# Swapping side chains on a nanobody against an autophagy-related protein

The target, a eukaryotic autophagy-related protein: MAKISFKMEHPLERRQAEAARIREKYPDRIPVIVERAEKSDIPDIDKKKYLVPADLTVGQFVYVVRKRIKLTPEKAIFIFIKNILPPTAAMMSAIYEENKDEDGFLYMTYSGENTFGSLIM

The starting binder, a nanobody (VHH): EVQLVESGGGLVQPGGSLTLSCAASGFTVSSSNLAWYRQAPGKKRELVAGIDTDGKTDYMDSVKGRFTISRDNAKNSVYLQMNSLRAEDTAVYYCATQVLVSDINVIVWGQGTLVTVSS

A model of the two together, with the target as the first chain:
């Protein structure tokens, strides 16, 4: 059975309430949902919710995800936001403000494959 | 509440050594990924060393062979042994953790400890 995405598993009102509760309790943190791209051969992530410091960079977050899924150093990982690879030097706070979902979470997808170039669709 | 408190920073001459300590509370270091980061004035914070729950370590290239990250589960602490220090190692050093709290992966920095390498 294919795994159900966080958005499919939880209705919008529940996701909004969760993100609002997190932001109230941790106002200096960025709430992120991290999911594996479908059909990737990279290890899956069991716990999708992340709270990250506002001053963490994307590249530092990629390292965090690698260690969470126990990915060996020789294996590649790519993290996408809205199907685009963000700059590794970007601050997670800046990424959040530009890309947060209507529910208040930032959604990121990881894969062991980089599709050649941006998907021009 | 998950907290990390760094200590052991100070002024040291080039070629000298320091041991940084990071005391953890609100979680157990044995079940967490831990890392040291550093930030020099005017620069972005960078990963220095990491240790995972299996004890596997990572180091940035410029510190390999000079720095050693270690964990003491009995003291709920993580350490960074810094040898052969250089001026470019001058930075505020931060201990960081990735810990699971109620199904949420929480990433926390400490407040940092200053290391100055100068003659």
């Amino acid at each position: 059975m294919a795994k159900i995405s966080f958005k499919m598993e939880h209705p919008l009102e529940r996701r909004q309430a969760e993100a609002a509760r997190i932001r109230e309790k941790y106002p200096d943190r960025i709430p992120v949902i991290v999911e594996r791209a479908e059909k990737s051969d990279i290890p899956d992530i069991d716990k999708k919710k992340y709270l990250v410091p506002a001053d963490l960079t994307v590249g530092q977050f990629v390292y965090v995800v690698r260690k969470r899924i126990k990915l060996t150093p020789e294996k590649a990982i790519f993290i996408f936001i809205k199907n685009i690879l963000p700059p590794t030097a970007a601050m997670m706070s800046a990424i959040y403000e530009e890309n947060k979902d209507e529910d208040g979470f930032l959604y990121m997808t990881y894969s062991g494959e980089n599709t050649f170039g941006s998907l021009i669709m | 509440e998950v907290q990390l408190v760094e200590s052991g920073g100070g002024l040291v001459q080039p070629g000298g050594s320091l041991t940084l300590s990071c005391a953890a509370s609100g979680f157990t270091v044995s079940s967490s990924n831990l890392a040291w980061y550093r930030q020099a004035p005017g620069k972005k914070r960078e990963l220095v060393a990491g240790i995972d729950t299996d004890g596997k370590t990572d180091y940035m290239d410029s510190v390999k062979g000079r720095f050693t990250i270690s964990r003491d589960n009995a003291k709920n602490s993580v350490y960074l042994q810094m040898n052969s220090l250089r001026a470019e190692d001058t930075a505020v050093y931060y201990c960081a953790t990735q810990v699971l709290v109620s199904d949420i992966n929480v990433i926390v920095w400490g407040q940092g400890t200053l290391v100055t390498v100068s003659s």

Every structure and outcome here is a computational prediction, and nothing has been measured in an assay. Residues are numbered sequentially along each chain, not by an antibody scheme.

The target site combines a strand, running from K49 to P53, with a helix carrying Q60, F61, Y63, V64, K67 and R68. Target K47 and K70 add positive charge from nearby loops, while I22, P31 and F105 offer a nonpolar patch beside the strand.

The binder's CDR3 lies along that strand, where its N105 and I107 make backbone hydrogen bonds. Aspartates in CDR2 face target K67 and K70, and binder framework residues Y37, R45, L47 and W109 also reach the target. Each trial applies one or more swaps to the template, meaning the best design so far.

## Trial 1: Q98R/N105Y

With Q98R/N105Y in CDR3, predicted binding is far weaker. In the template, Q98 rests against target V64 and R68, and N105 hydrogen-bonds to the target strand and R68. The variant cannot be placed reliably, so its contacts are unknown. An arginine beside target R68 may be repelled, but the two swaps cannot be judged separately.

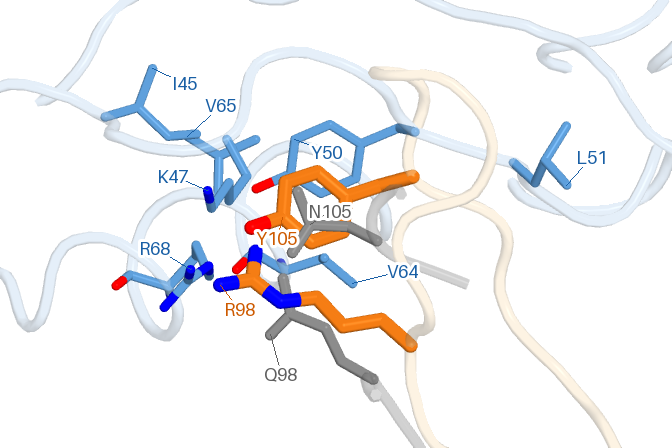
Q98R/N105Y laid onto the template's pose near target Y50, V64 and R68, with old side chains gray, new ones orange and target residues blue. In every panel, a dashed line is a polar contact in that particular model; the description keeps to bonds found in a majority of the models.

## Trial 2: L100F/I104L

The CDR3 pair L100F/I104L makes the modelled interface deteriorate. F100 keeps the leucine's contact with target K47 and adds R68. L104 reaches target I22 and stays against K49, but gives up Y50 and L51. Either a looser fit on the strand or the larger ring at position 100 could be responsible.

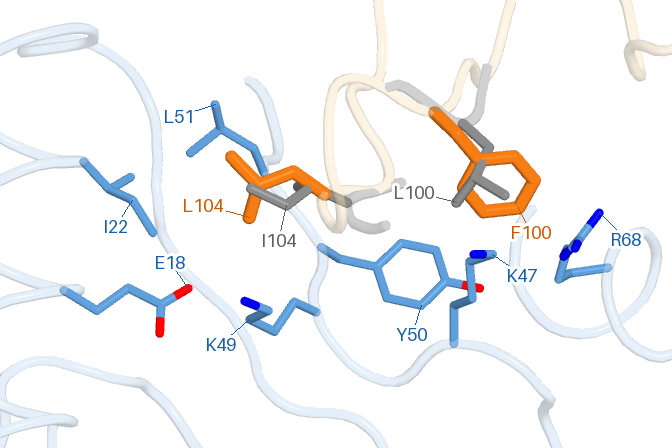
L100F/I104L with target I22, K47, K49, Y50, L51 and R68.

## Trial 3: D52Y

D52Y, in CDR2, leaves predicted binding much weaker. The aspartate forms a salt bridge with target K67, whereas the tyrosine variant yields no trustworthy arrangement of the complex. Besides removing a charge, the swap may introduce a ring too large for this spot.

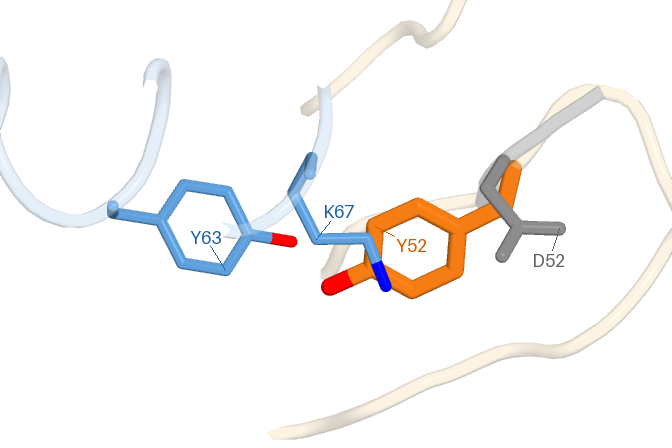
D52Y laid onto the template's pose, beside target Y63 and K67.

## Trial 4: Q98G/N105Y

The modelled interface deteriorates under Q98G/N105Y. Glycine gives up the glutamine's contacts with target V64 and R68. Y105 now leans on those residues and keeps the backbone pairing with the strand, but loses the asparagine's other hydrogen bonds. Binder D103 also loses its salt bridge to target K47 and sits near the like-charged target E18. The ring's new contacts seem not to repay these losses.

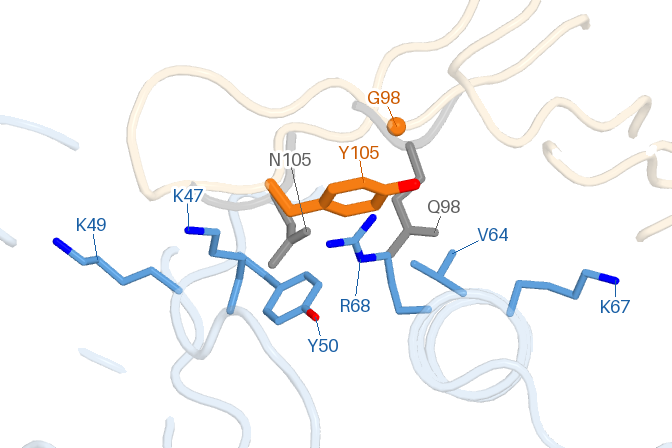
Q98G/N105Y among target K47, K49, Y50, V64 and R68.

## Trial 5: Q98D/I104W

With Q98D/I104W, the modelled interface improves. D98 stays against target V64 and forms a salt bridge with R68, which neutral glutamine cannot do. W104 retains the isoleucine's strand contacts, extends to target I22, P31 and F105, and hydrogen-bonds to E18. Both charge pairing and wider burial are plausible benefits, and this trial does not separate them. Both swaps enter the template.

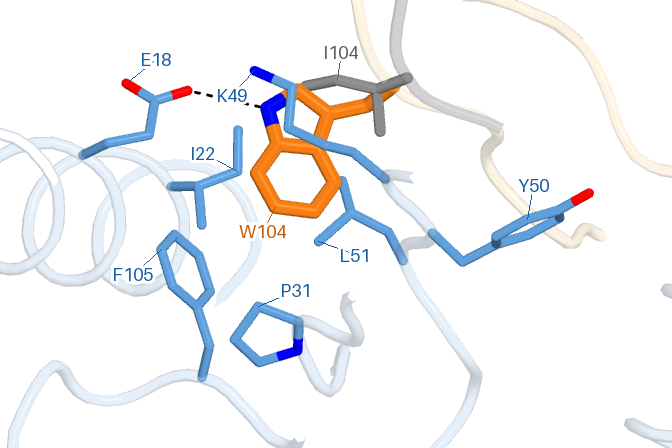
I104W with target E18, I22, P31, K49, Y50, L51 and F105.

## Trial 6: A35L

Predicted binding becomes far weaker with A35L, at the end of CDR1. Alanine only grazes target Y63, while leucine presses against it. The larger side chain probably crowds a tight space, so an added contact need not mean a better fit.

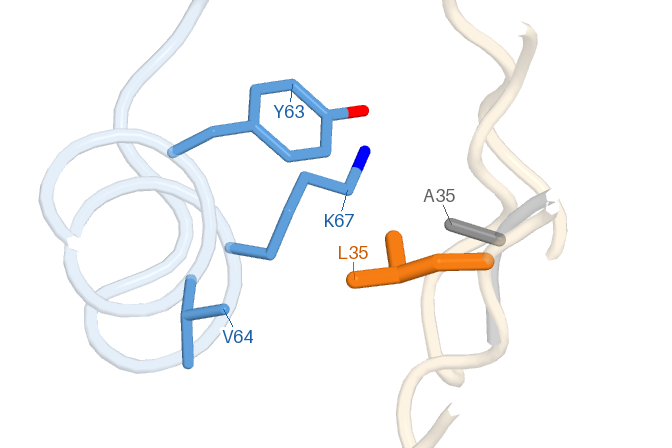
A35L beside target Y63, V64 and K67.

## Trial 7: K56R/V99T

K56R/V99T, spanning CDR2 and CDR3, gives stronger predicted binding. Neither lysine nor arginine at position 56 holds a steady target contact in this comparison, and T99 merely brushes target R68, where valine had no lasting partner. Elsewhere, binder I107 gains contact with target Y50, and binder W109 hydrogen-bonds to target D55. The benefit may be indirect, and both swaps are carried forward.

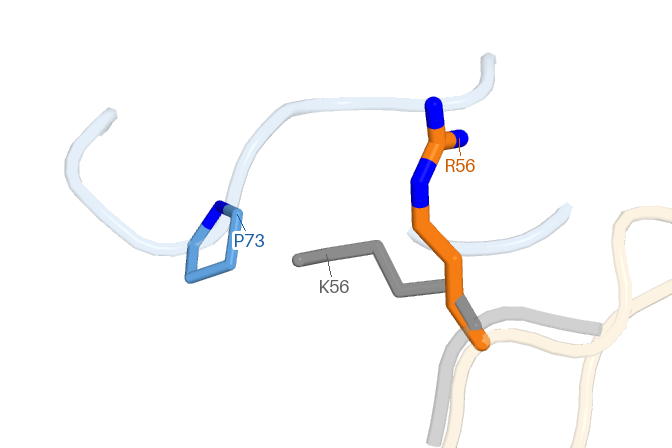
K56R with target P73.

## Trial 8: T53Q

After T53Q in CDR2, predicted binding is weaker. Threonine hydrogen-bonds to target K70, but glutamine hardly meets it. Both side chains are polar, so the likely difference is geometry: the short threonine puts its polar group where the lysine can use it.

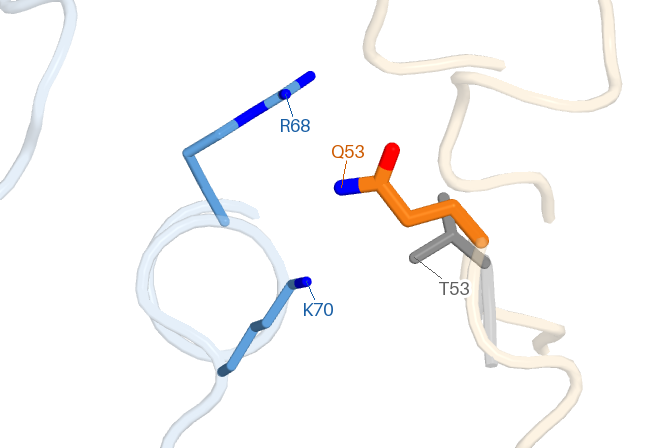
T53Q near target R68 and K70.

## Trial 9: D98W

D98W makes the modelled interface deteriorate sharply. Tryptophan spreads over target Y50, V52, P53, F61 and V64, but the aspartate's salt bridge and backbone hydrogen bond to target R68 disappear. Binder I107 also loses contact with target Y50, F61 and V64. The ring appears to compete for a surface that the binder already covers.

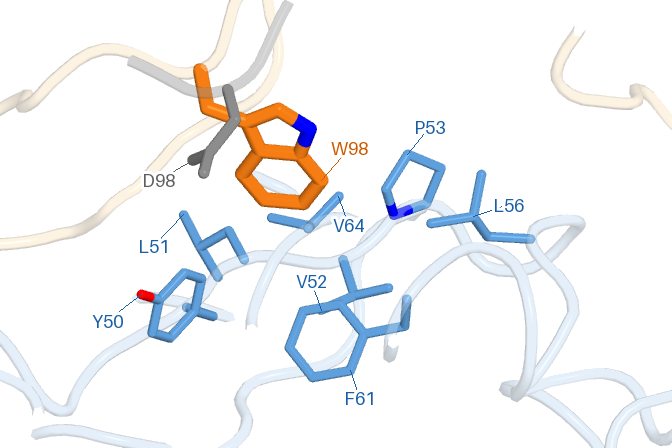
D98W with target Y50, V52, P53, F61 and V64.

## Trial 10: D98Y/T99E

For D98Y/T99E, predicted binding is much weaker. Y98 lies against target Y50 and V64 without the aspartate's bonds to R68, and E99 loses the threonine's glancing contact with that arginine. Binder L100 and N105 lose contacts with target K47 as well. An acid placed one position along apparently cannot stand in for D98.

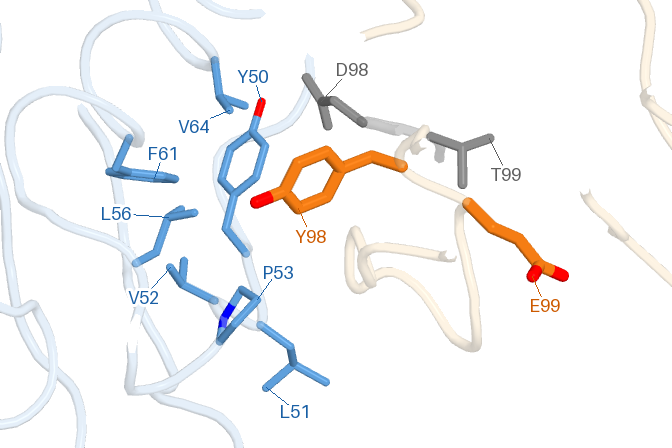
D98Y/T99E near target Y50, F61 and V64.

## Trial 11: G50N/V106L

The modelled interface deteriorates markedly with G50N/V106L, in CDR2 and CDR3. Both original residues only skim the target. N50 now meets target Y63 and K67, and L106 meets target Y26, R29 and L51. Meanwhile, binder D98 loses its backbone hydrogen bond to target R68, and W104 no longer rests on target E18. Extra bulk at either position may shift the binder out of its fit.

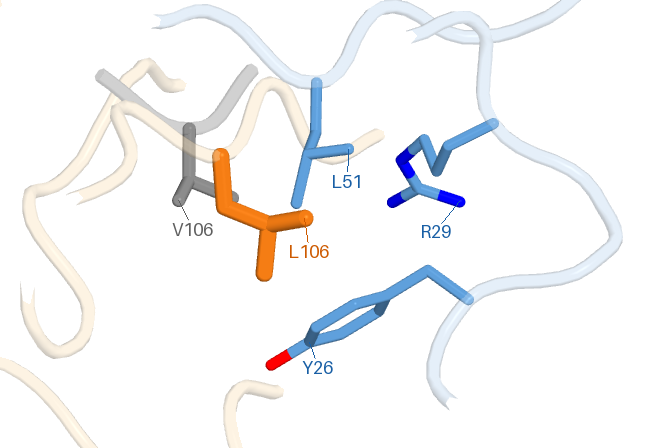
V106L beside target Y26, R29 and L51.

## Trial 12: S102G

S102G, in CDR3, makes predicted binding stronger. Neither serine nor glycine has a steady contact with the target, so the contacts do not explain the gain. Glycine allows backbone angles that other residues disfavor, which might ease the turn of the loop. The swap joins the template.

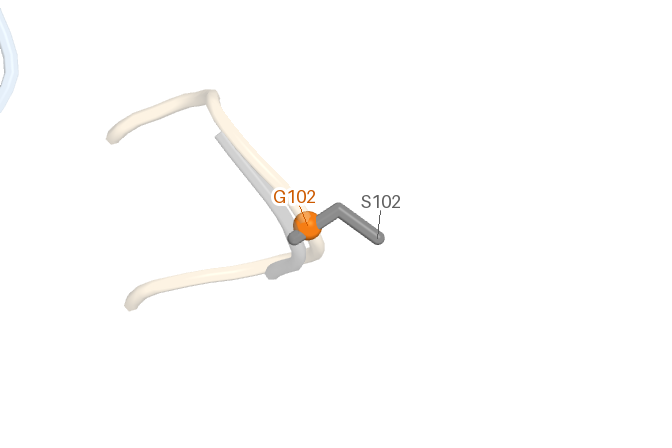
S102G, with no target residue close enough to be drawn.

## Trial 13: L100G

With L100G, the modelled interface holds about level. Leucine lies against target K47 and R68, which glycine scarcely reaches. Binder G102 gains a backbone hydrogen bond to target K47, and binder N33 and D52 engage target K67, while N105 loses a hydrogen bond to target K49. These shifts may offset one another. The template keeps L100.

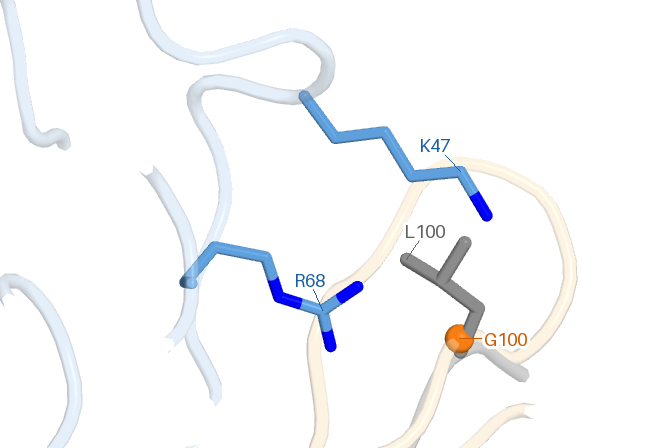
L100G with target K47 and R68.

## Trial 14: D98Y/W104M

Combining swaps as D98Y/W104M yields far weaker predicted binding. In the current template, D98 hydrogen-bonds to target Y50 as well as pairing with R68, and tyrosine keeps only the V64 contact. Of the tryptophan's broad footprint, M104 retains just target I22 and K49. Earlier swaps of D98 make it a suspect, though the methionine may contribute.

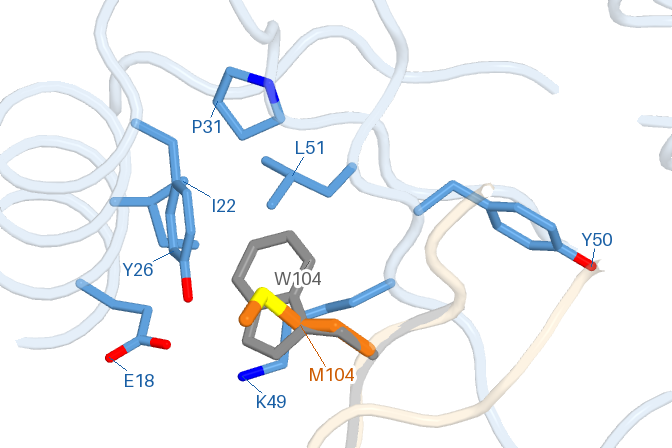
W104M among target E18, I22, P31, K49, Y50 and L51.

## Trial 15: D98F

Under D98F alone, the modelled interface deteriorates severely. Phenylalanine touches target Y50 and V64, but the aspartate's polar bonds to Y50 and R68 are gone. Binder D54 also loses its salt bridge to target K70. With no second swap involved, this supports the inference that an aromatic ring is a poor exchange for the small acid.

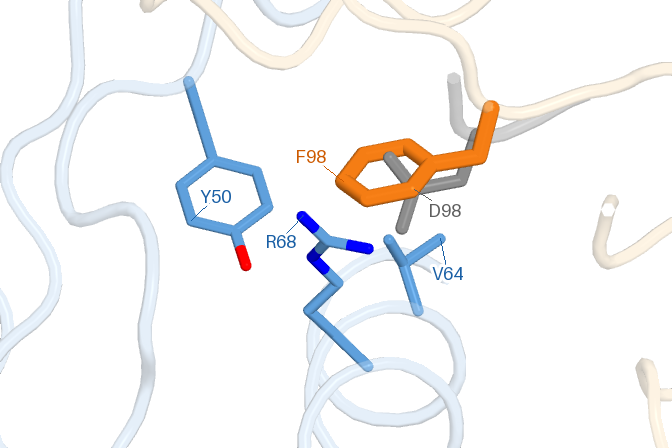
D98F beside target Y50, V64 and R68.

## Trial 16: D103Q/V108Y

Predicted binding is weaker with the CDR3 pair D103Q/V108Y. The template's D103 forms a salt bridge with target K49, which glutamine only brushes. Y108, like the valine before it, stays at the fringe near target R29. Binder D98 and I107 both lose contacts with target Y50. The missing charge is a reasonable explanation, although it is not tested alone.

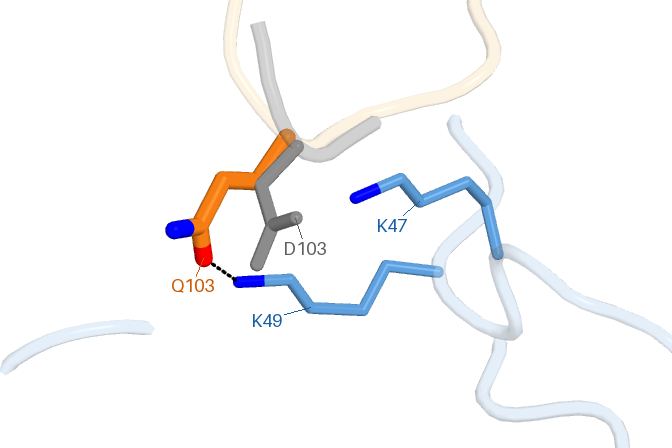
D103Q near target K47 and K49.

## Trial 17: W104I

W104I restores the starting residue, and predicted binding is essentially unchanged. Isoleucine touches only target K49 and Y50, giving up the hydrogen bond to E18 and the reach into the nonpolar patch. The tryptophan's wide footprint therefore seems to add little in this template, which suggests that Q98D supplied much of the gain in trial 5. W104 stays in the template.

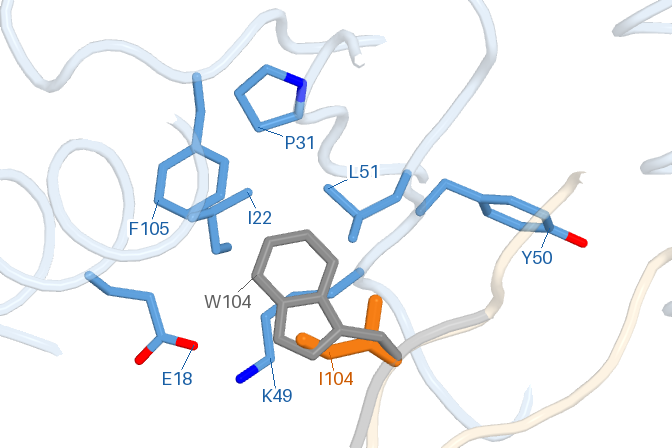
W104I with target E18, I22, P31, K49, Y50, L51 and F105.

## Trial 18: S31T/D98L

S31T/D98L causes the modelled interface to deteriorate greatly. Position 31, in CDR1, has no lasting target contact before or after. L98 nestles against target Y50, V64 and R68, the aspartate's own neighbors, but makes no polar bonds with them. Binder T53 and D54 also let go of target K70. The likelier cause is D98L, since touching the same residues does not replace pairing with their charge.

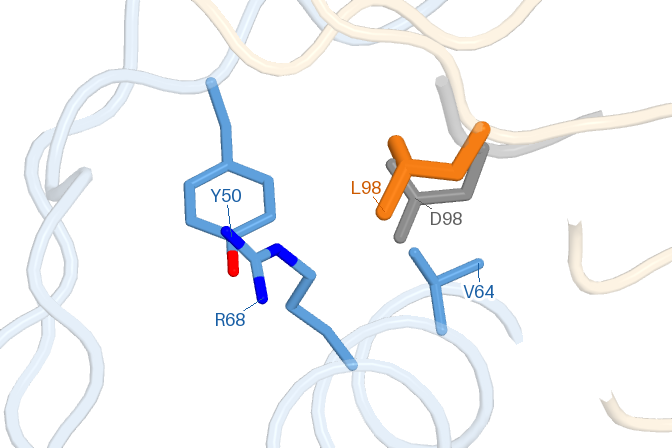
D98L with target Y50, V64 and R68.

## Trial 19: D58S/D103I

With D58S/D103I, in CDR2 and CDR3, predicted binding is far weaker. S58 keeps a hydrogen bond to target Y63 but loses the salt bridge to K67. I103 still touches target K49, again without a salt bridge. Removing two acids from a positively charged site probably explains the drop, though the share of each is unknown.

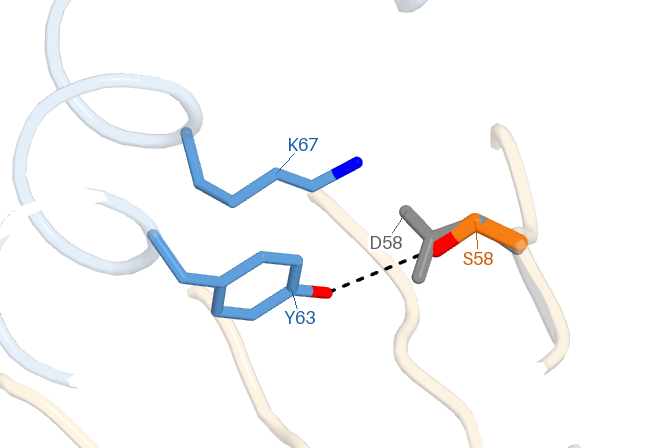
D58S beside target Y63 and K67.

## The resulting design

The best design overall is the template established in trial 12: EVQLVESGGGLVQPGGSLTLSCAASGFTVSSSNLAWYRQAPGKKRELVAGIDTDGRTDYMDSVKGRFTISRDNAKNSVYLQMNSLRAEDTAVYYCATDTLVGDWNVIVWGQGTLVTVSS

It carries K56R/Q98D/V99T/S102G/I104W. Its predicted binding is far stronger than that of the starting nanobody, and its interface is modelled with confidence.

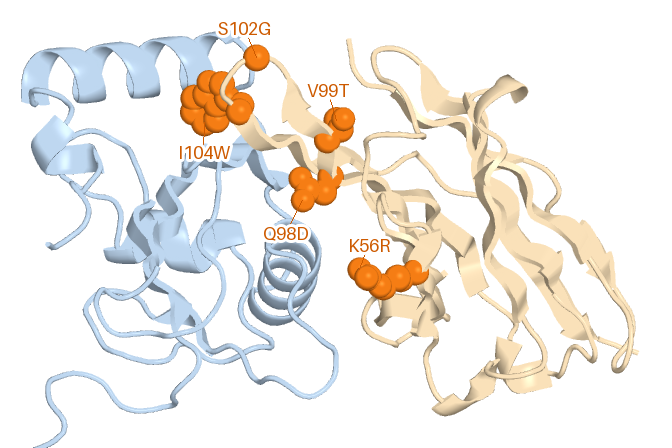
The whole final complex, with the target pale blue, the binder pale orange and the side chains that differ from the start as orange spheres.

## What this target wants from a binder

The predictions favor short acidic side chains facing the target's basic residues. The clearest case is binder D98, which pairs with target R68 and hydrogen-bonds to Y50. Every variant that replaces it with an aromatic residue or leucine has far weaker predicted binding. Binder D54, D58 and D103 extend the pattern to target K70, K67 and K49 respectively, though none is tested alone. At binder position 53, threonine is favored over the longer glutamine.

The modelled interface also rests on CDR3 pairing with the target strand, with N105 supplying hydrogen bonds and I107 covering target Y50, P53, F61 and V64. Binder framework residues Y37, R45, L47 and W109 add contacts that no swap probes directly. There is some freedom in the loop: position 104 accepts tryptophan or isoleucine, and position 100 accepts leucine or glycine. Glycine is favored at 102, as is the pair R56 and T99, despite little direct contact.

The predictions argue against stripping out the binder's acids and against bulk at positions 35, 52 and 98. Tyrosine at 105 and enlargement at 50 and 106 also fare poorly, though only in combined swaps. At this site, matching charge and fitting the available space are favored over simply touching more of the target.